The target was glutaredoxin from Haloferax.

Target sequence: MADEQPAITLYRLQACPFCERVVRTLDEQGLAYQSRFVEPMHSDRNVVKRVSGKRSVPAIVDDNTGVTMSESANIVDYLEHTYGEGA

Starting nanobody, numbered sequentially along the chain: QVQLVESGGGLVQPGGSLRLSCAASGFTSFILYMGWYRQAPGKQRELVARFYFGYGTDYADSVKGRFTISGDNAKNTVYLQMNSLKPEDTAVYYCNAEEYTEHSDEPGPEYWGQGTQVTVSS

Co-folded model of the target and the binder:
């Protein structure tokens, strides 16, 4: 069947170290994902607001599990528990 | 303690140039943007230019083509190159910055420098 998109989407700001923390974890675990960069001004972050309920980033949507979450520490813990060795 | 320190203001003749600098220190998180506002006596403070780290720049229409903002991430510093200065550019110029944190769904705090005077007079 045609495969359109990676199951994991990361909403992020460019040059944001919180977002880069999540990127490092995704890369270390060999997970496919796509990035969606949000607008820098808070009032313009409409897409991530609709998806996660917040204008903050990083935020992920994982279509494998149905999980949506925000905050880099939460996301790293989620990825390690869900996809890490022994998961 | 967050600090923004401006320098580079002064007195110039019409058509002259100045270069303003703003150095940031004491930030504990990501700086979303740094920029410059100006305020002439009896007028509202207005945006001049804004530098978004990683994205680009904004300029007020009145300064497009004459002013250039640039940034140096390694020094947490932005610069405003002001060319073709006019008497209308006379104002106190304030550096400003917004900090970003992932822990709040509110806009991050804004910080302001003490200002540097630019006077354009024949």
């Amino acid at each position: 069947m045609a495969d359109e998109q990676p199951a994991i989407t990361l909403y992020r700001l460019q040059a944001c170290p919180f977002c880069e923390r999540v990127v490092r974890t995704l890369d270390e675990q060999g997970l496919a994902y796509q990035s969606r960069f949000v607008e820098p001004m808070h009032s313009d972050r409409n897409v991530v607001k609709r998806v996660s309920g917040k204008r903050s980033v990083p935020a992920i949507v994982d279509d494998n599990t149905g999980v949506t979450m925000s905050e880099s520490a939460n996301i790293v813990d989620y990825l390690e528990h869900t996809y890490g060795e022994g998961a | 303690q967050v600090q923004l320190v401006e320098s580079g203001g002064g007195l110039v003749q019409p058509g002259g140039s100045l270069r303003l600098s703003c150095a940031a220190s004491g930030f504990t998180s990501f700086i979303l943007y740094m920029g410059w506002y100006r305020q002439a006596p009896g007028k509202q403070r207005e945006l001049v230019a804004r530098f978004y780290f990683g994205y680009g720049t904004d300029y007020a229409d009145s300064v497009k083509g004459r002013f250039t903002i640039s940034g140096d991430n390694a020094k947490n510093t932005v610069y405003l190159q002001m060319n073709s200065l006019k008497p209308e550019d006379t104002a106190v110029y304030y550096c400003n910055a917004e900090e970003y944190t992932e822990h709040s769904d509110e806009p991050g705090p804004e910080y302001w420098g003490q200002g540097t005077q630019v006077t354009v007079s024949s």

All structures and binding effects described here were computed, and confirming them would take experiments.

The first mutant was Y33R/T101R. The binder's Tyr33 (CDR1) had rested on target Met41, while Thr101 (CDR3) only grazed target Phe18. The pair was predicted to be neutral and was not kept. Neither arginine found a steady partner, and several contacts elsewhere lapsed, suggesting that neither original side chain was essential.

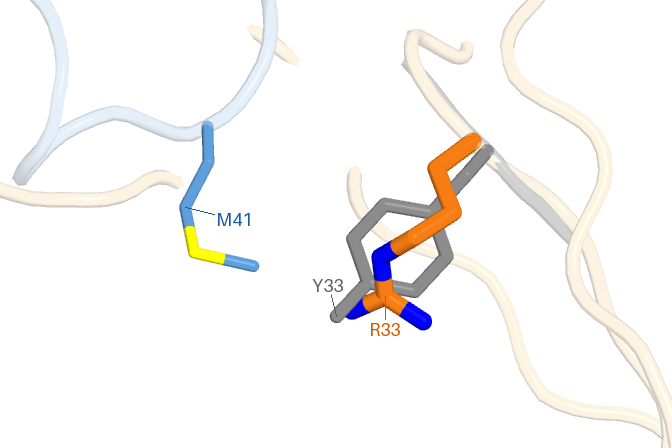
Y33R beside target Met41, with the old side chain gray, the new one orange and target residues blue. Here and below, any dashes link polar atoms that lie close in one sampled model; the description keeps to bonds found in a majority of the models.

F30L replaced a CDR1 phenylalanine that lay against target Ala15, Cys16 and Pro17. It ranked lower than the starting design. No reliable binding arrangement emerged, perhaps because leucine, although hydrophobic, lacks the broad face of a ring.

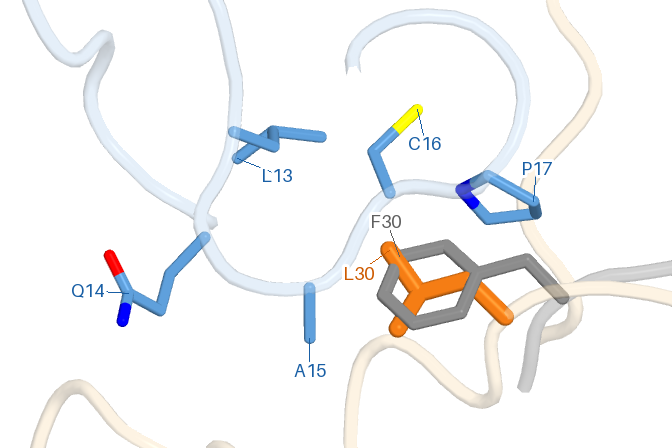
F30L with target residues Leu13 through Pro17.

S29L altered the neighboring serine, which had brushed target Phe18. The ranking hardly moved, and the starting design remained the running best. Leucine made no lasting target contact, so its extra hydrophobic surface apparently went unused.

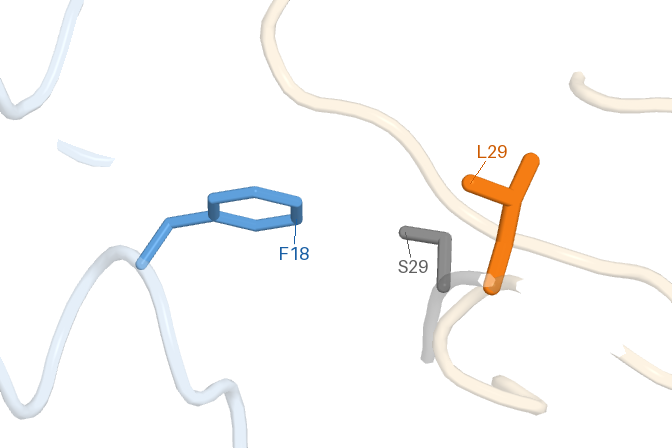
S29L near target Phe18.

F30W enlarged the ring that covered target Ala15, Cys16 and Pro17. This was predicted to stabilize the complex, and the mutant became the running best. Tryptophan kept those contacts and also reached target Leu13. Its wider nonpolar face probably outweighed the loss of binder Leu32's contact with target Pro40 and binder Glu102's with target Pro58.

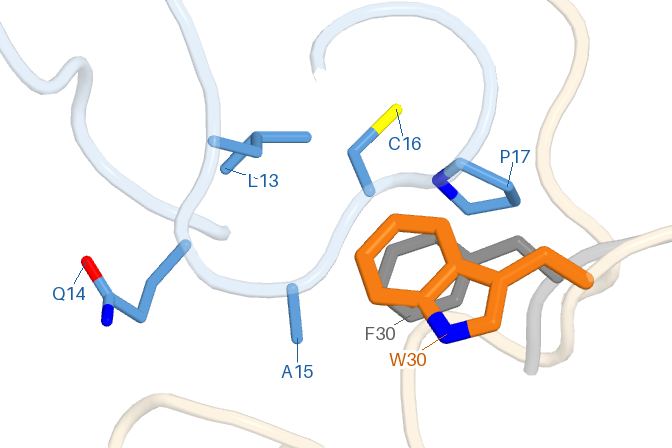
F30W alongside the target's Leu13 to Pro17 stretch.

Next came Y52W/Y100F. In CDR2, Tyr52 had touched target Pro40 and Met41. In CDR3, Tyr100 had touched target Leu13, Cys16 and Phe18 and hydrogen-bonded to the Val57 backbone. The mutant ranked higher and became the running best. Trp52 kept the same partners, while binder Tyr33 and Arg50 lost contact with Met41. Phe100 traded the hydrogen bond for nonpolar contact with Val57. Either mutation could have improved the hydrophobic fit, and this comparison could not separate them.

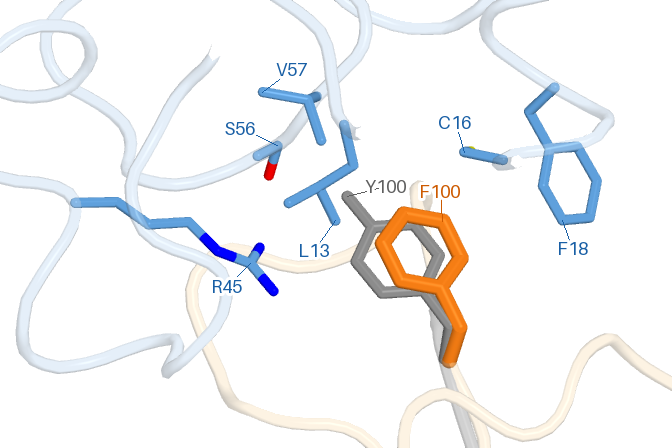
Y100F among target Leu13, Cys16, Phe18 and Val57.

E102R reversed the charge of a CDR3 glutamate that sat against target Phe18, Glu71 and Ser72, hydrogen-bonding to both the backbone and side chain of Ser72. The result was a large predicted loss. Arginine retained only the Phe18 contact and formed no salt bridge with Glu71. The site probably needed a hydrogen-bond acceptor for Ser72, a role arginine's side chain cannot fill.

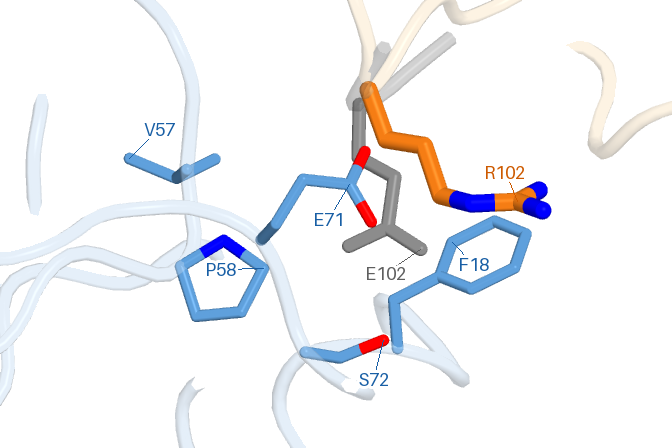
E102R with target Phe18, Glu71 and Ser72.

T28I changed a CDR1 threonine that had no steady target contact. It was predicted to be neutral and was set aside. Isoleucine also stayed clear of the target, which likely explained the indifference.

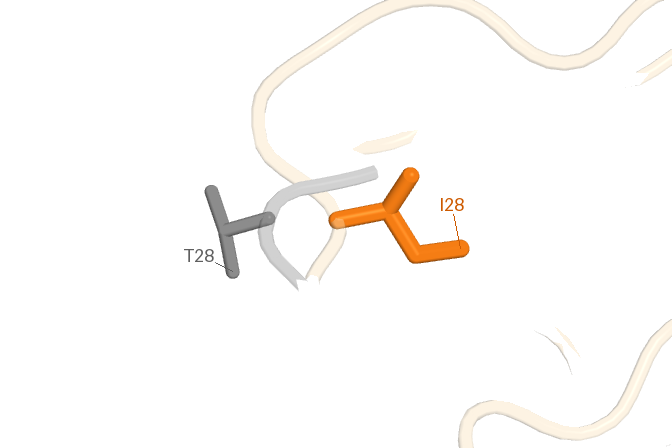
T28I, with no target residue close enough to draw.

W30Y/F100W changed two binder rings. Both had touched target Leu13 and Cys16, with Trp30 also covering Ala15 and Pro17, and Phe100 covering Phe18 and Val57. The mutant ranked far below the running best. Tyr30 held only Pro17, and binder His103 lost its hydrogen bond to target Glu71. Trp100 kept the old partners, so reduced coverage at position 30 was the more visible problem, though not necessarily the only one.

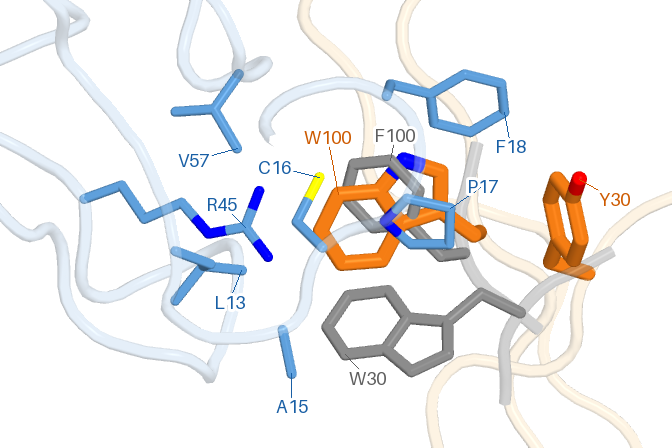
F100W and W30Y with target Leu13, Cys16, Pro17, Phe18 and Val57.

F100Y restored the hydroxyl to the ring nestled among target Leu13, Cys16, Phe18 and Val57. The predicted effect was negligible, and Phe100 stayed. Tyrosine regained the hydrogen bond to the Val57 backbone but gave up nonpolar contact with Cys16 and Val57, apparently an even exchange. This pointed to Trp52 as the likelier source of the gain from Y52W/Y100F.

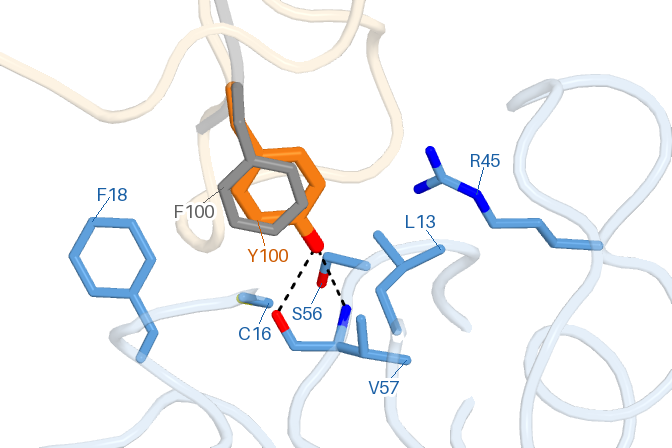
F100Y among target Leu13, Cys16, Phe18 and Val57.

W30A/E106I removed the ring spanning target Leu13, Ala15, Cys16 and Pro17 and replaced a CDR3 glutamate that skimmed target His42. It was predicted to destabilize the complex severely. Ala30 reached only Pro17, binder Phe100 lost target Phe18 and Val57, and Ile106 hydrogen-bonded to His42 through its backbone. Stripping away the large ring was a plausible cause, although E106I was not tested alone.

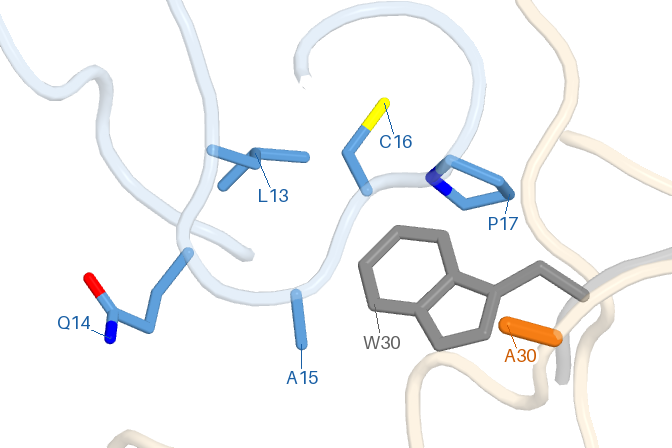
W30A facing target Leu13, Ala15, Cys16 and Pro17.

In W30Y/W52Y, tyrosines replaced the binder tryptophans on the target's Leu13 to Pro17 stretch and on its Pro40 and Met41. A large predicted loss followed. Tyr30 again touched only Pro17. Tyr52 kept both partners, and binder Tyr33 and Arg50 returned to Met41, but these contacts apparently could not make up for the smaller rings.

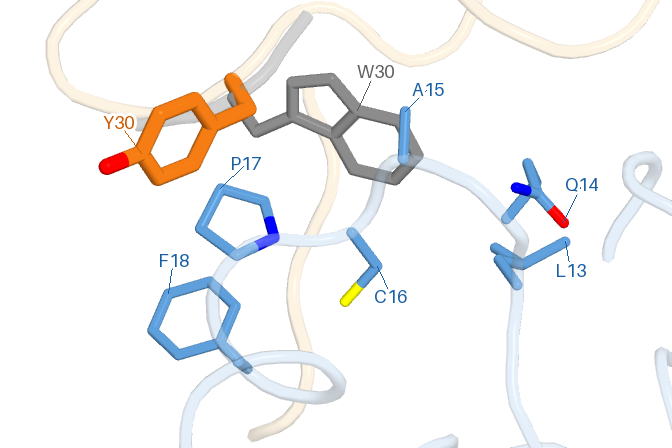
W30Y beside target residues Leu13 through Phe18.

W30Y was then made alone, replacing the tryptophan on target Leu13, Ala15, Cys16 and Pro17. It was predicted to be deleterious, though less so than either double mutant containing it. Tyrosine kept Cys16 and Pro17 but lost Leu13 and Ala15, consistent with a need for broad nonpolar coverage. The milder loss suggested that F100W and W52Y had each added a cost, at least alongside Tyr30, which their own contacts did not explain.

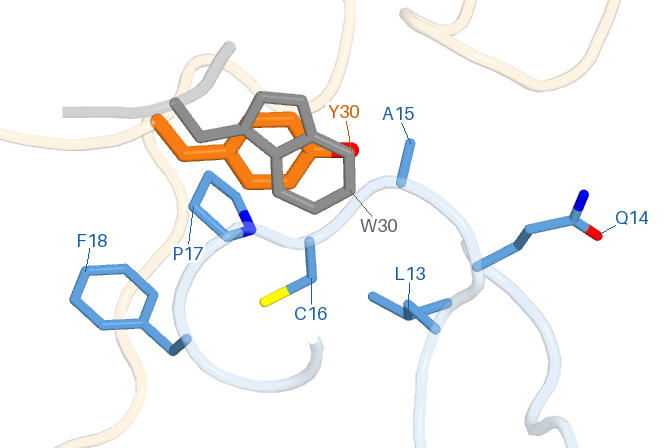
The single mutation W30Y with target residues Leu13 through Phe18.

L32F/F100Y paired a change at CDR1 Leu32, only loosely touching target Leu13, Pro40 and Arg45, with one at the ring on target Leu13, Cys16, Phe18 and Val57. It ranked lower than the running best. Phe32 settled on Leu13 and Pro40, and Tyr100 hydrogen-bonded to the Val57 backbone, but binder Trp30 lost Leu13. Since F100Y alone had been neutral, Phe32 was the likelier cause, perhaps by competing with Trp30 for that leucine.

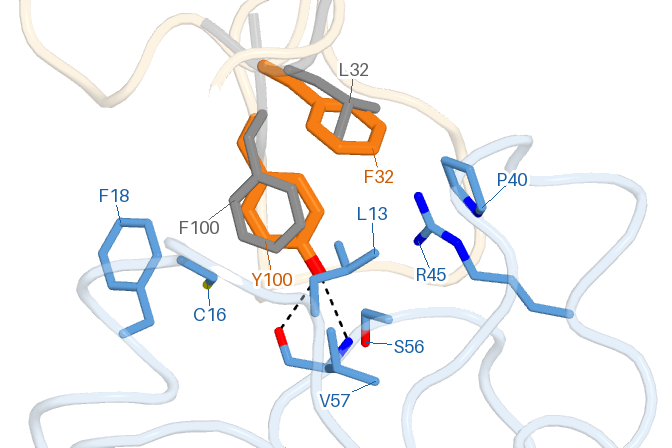
F100Y and L32F with target Leu13, Phe18, Pro40 and Val57.

W30I/P107Q replaced the tryptophan over target Leu13, Ala15, Cys16 and Pro17 and a CDR3 proline resting on target His42. The mutant ranked far lower. As with F30L, an aliphatic residue at position 30 came with no dependable model of the complex. Losing proline's rigidity may also have mattered.

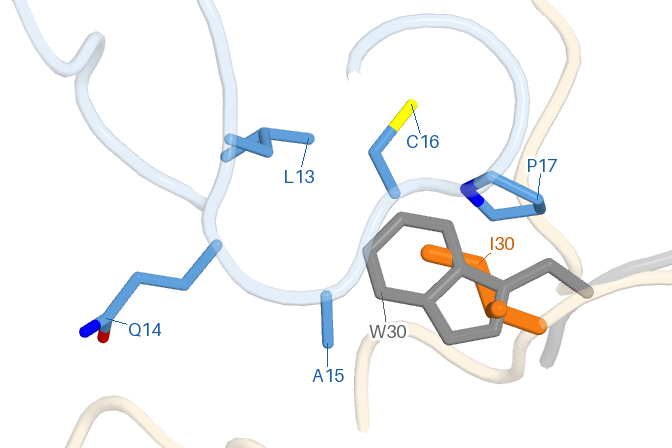
W30I with target residues Leu13 through Pro17.

D105N removed the charge from a CDR3 aspartate. It had formed a salt bridge with target Lys49, leaned on Lys54, and made hydrogen bonds involving backbone atoms with His42 and Arg55. The mutation was predicted to be neutral and was not carried forward. Asparagine kept the Lys54 contact and the bond to the Arg55 backbone, so the lost salt bridge and His42 bond seemed to contribute little.

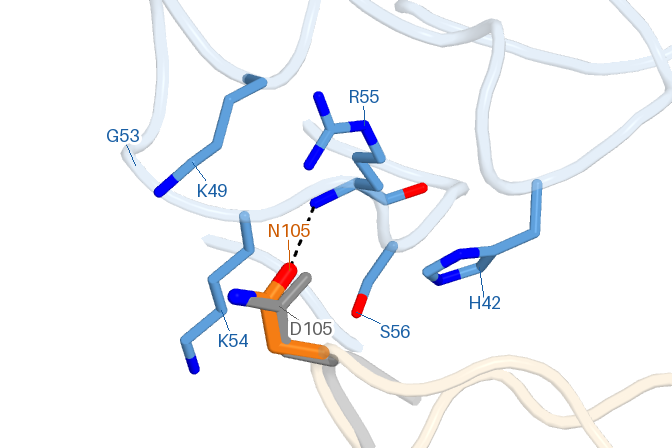
D105N near target His42, Lys49, Lys54 and Arg55.

Y55N/S104Y changed CDR2 Tyr55, which lay against target Gln14 and Pro40, and CDR3 Ser104, whose backbone hydrogen-bonded to target Ser56. It was predicted to be beneficial and became the running best. Asn55 kept Pro40 and hydrogen-bonded to the Gln14 backbone. Tyr104 only brushed target Ser56 and Glu71, while binder His103 now nestled against Glu71. Either the new hydrogen bond or a better-seated CDR3 could have been responsible.

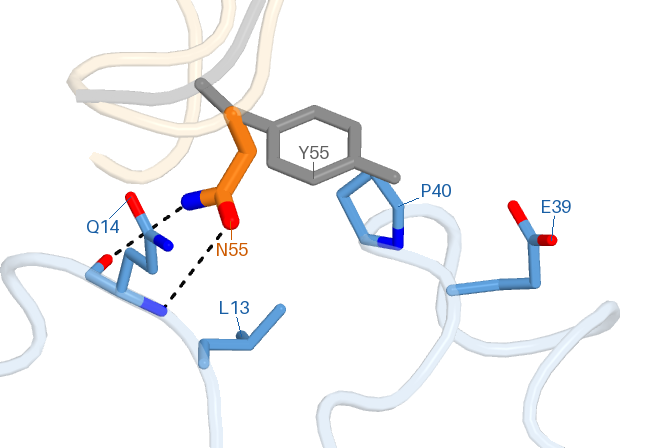
Y55N beside target Gln14 and Pro40.

W30F returned the ring on target Leu13, Ala15, Cys16 and Pro17 to its starting identity. This was predicted to destabilize the complex. Phenylalanine lost only Leu13, supporting the idea that tryptophan's advantage lay in its reach.

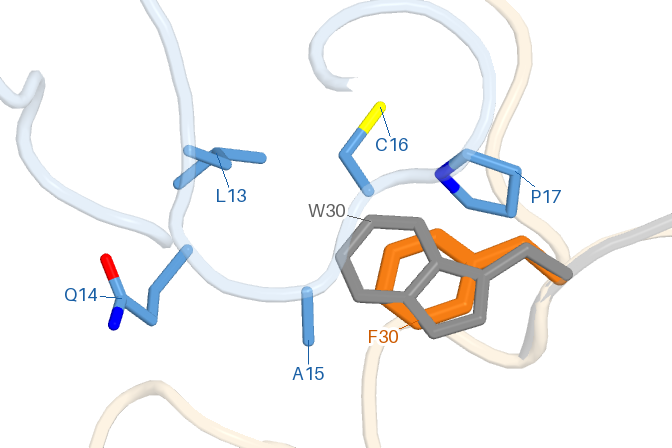
W30F along the target's Leu13 to Pro17 stretch.

R50F/F100L replaced CDR2 Arg50, in marginal contact with target Met41, and the ring among target Leu13, Cys16, Phe18 and Val57. The predicted loss was large. Phe50 gained a firmer contact with Met41, but Leu100 lost Leu13 and Val57, binder Trp30 also lost Leu13, and binder His103 no longer nestled against target Glu71. Leucine may have underfilled the site, though a cost from Phe50 could not be excluded.

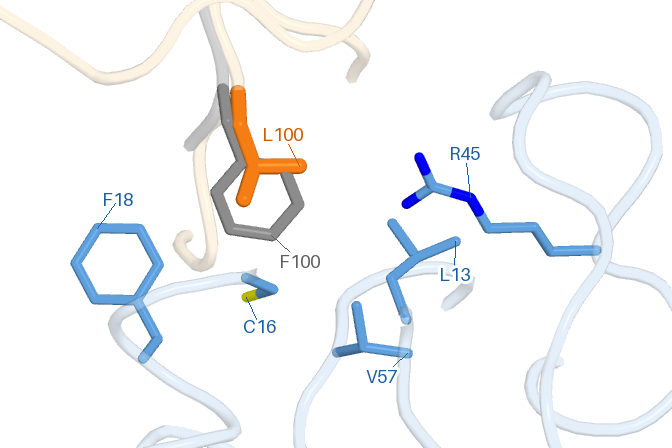
F100L among target Leu13, Cys16, Phe18 and Val57.

The best design overall carried F30W/Y52W/Y55N/Y100F/S104Y. It ranked far higher than the start, with moderate confidence in its predicted interface.

Final sequence: QVQLVESGGGLVQPGGSLRLSCAASGFTSWILYMGWYRQAPGKQRELVARFWFGNGTDYADSVKGRFTISGDNAKNTVYLQMNSLKPEDTAVYYCNAEEFTEHYDEPGPEYWGQGTQVTVSS

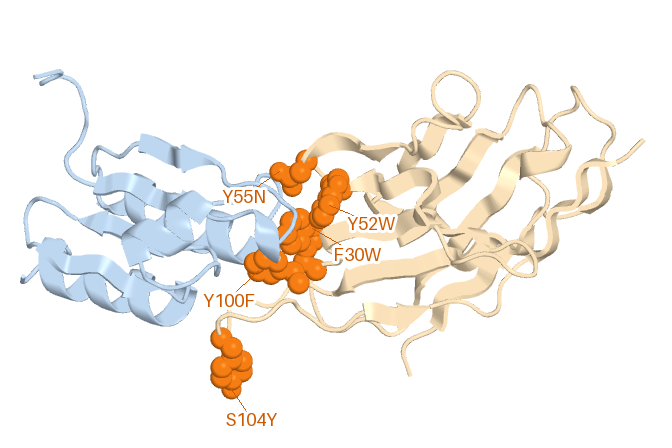
The final complex, with the target pale blue, the binder pale orange and side chains that differ from the start as orange spheres.

For this target, the predictions favored aromatic coverage of the nonpolar surface around Leu13 and Cys16. Binder position 30 did best with tryptophan, spanning target Leu13 to Pro17, and position 100 accepted phenylalanine or tyrosine beside target Phe18 and Val57. Tryptophan appeared preferable at position 52, over target Pro40 and Met41. Among polar contacts, the predictions favored binder Glu102 hydrogen-bonding to target Ser72, while position 105 could reach the target's Arg55 backbone with either aspartate or asparagine. Asn55 and Tyr104 were favored as a pair. Binder His103 on target Glu71 and Pro107 on target His42 completed the interface but were never varied alone.

The predictions argued against smaller side chains at position 30 and arginine at 102 and, less firmly, against phenylalanine at 32 and leucine or tryptophan at 100. Extra hydrophobic bulk at 28 or 29 brought no predicted gain.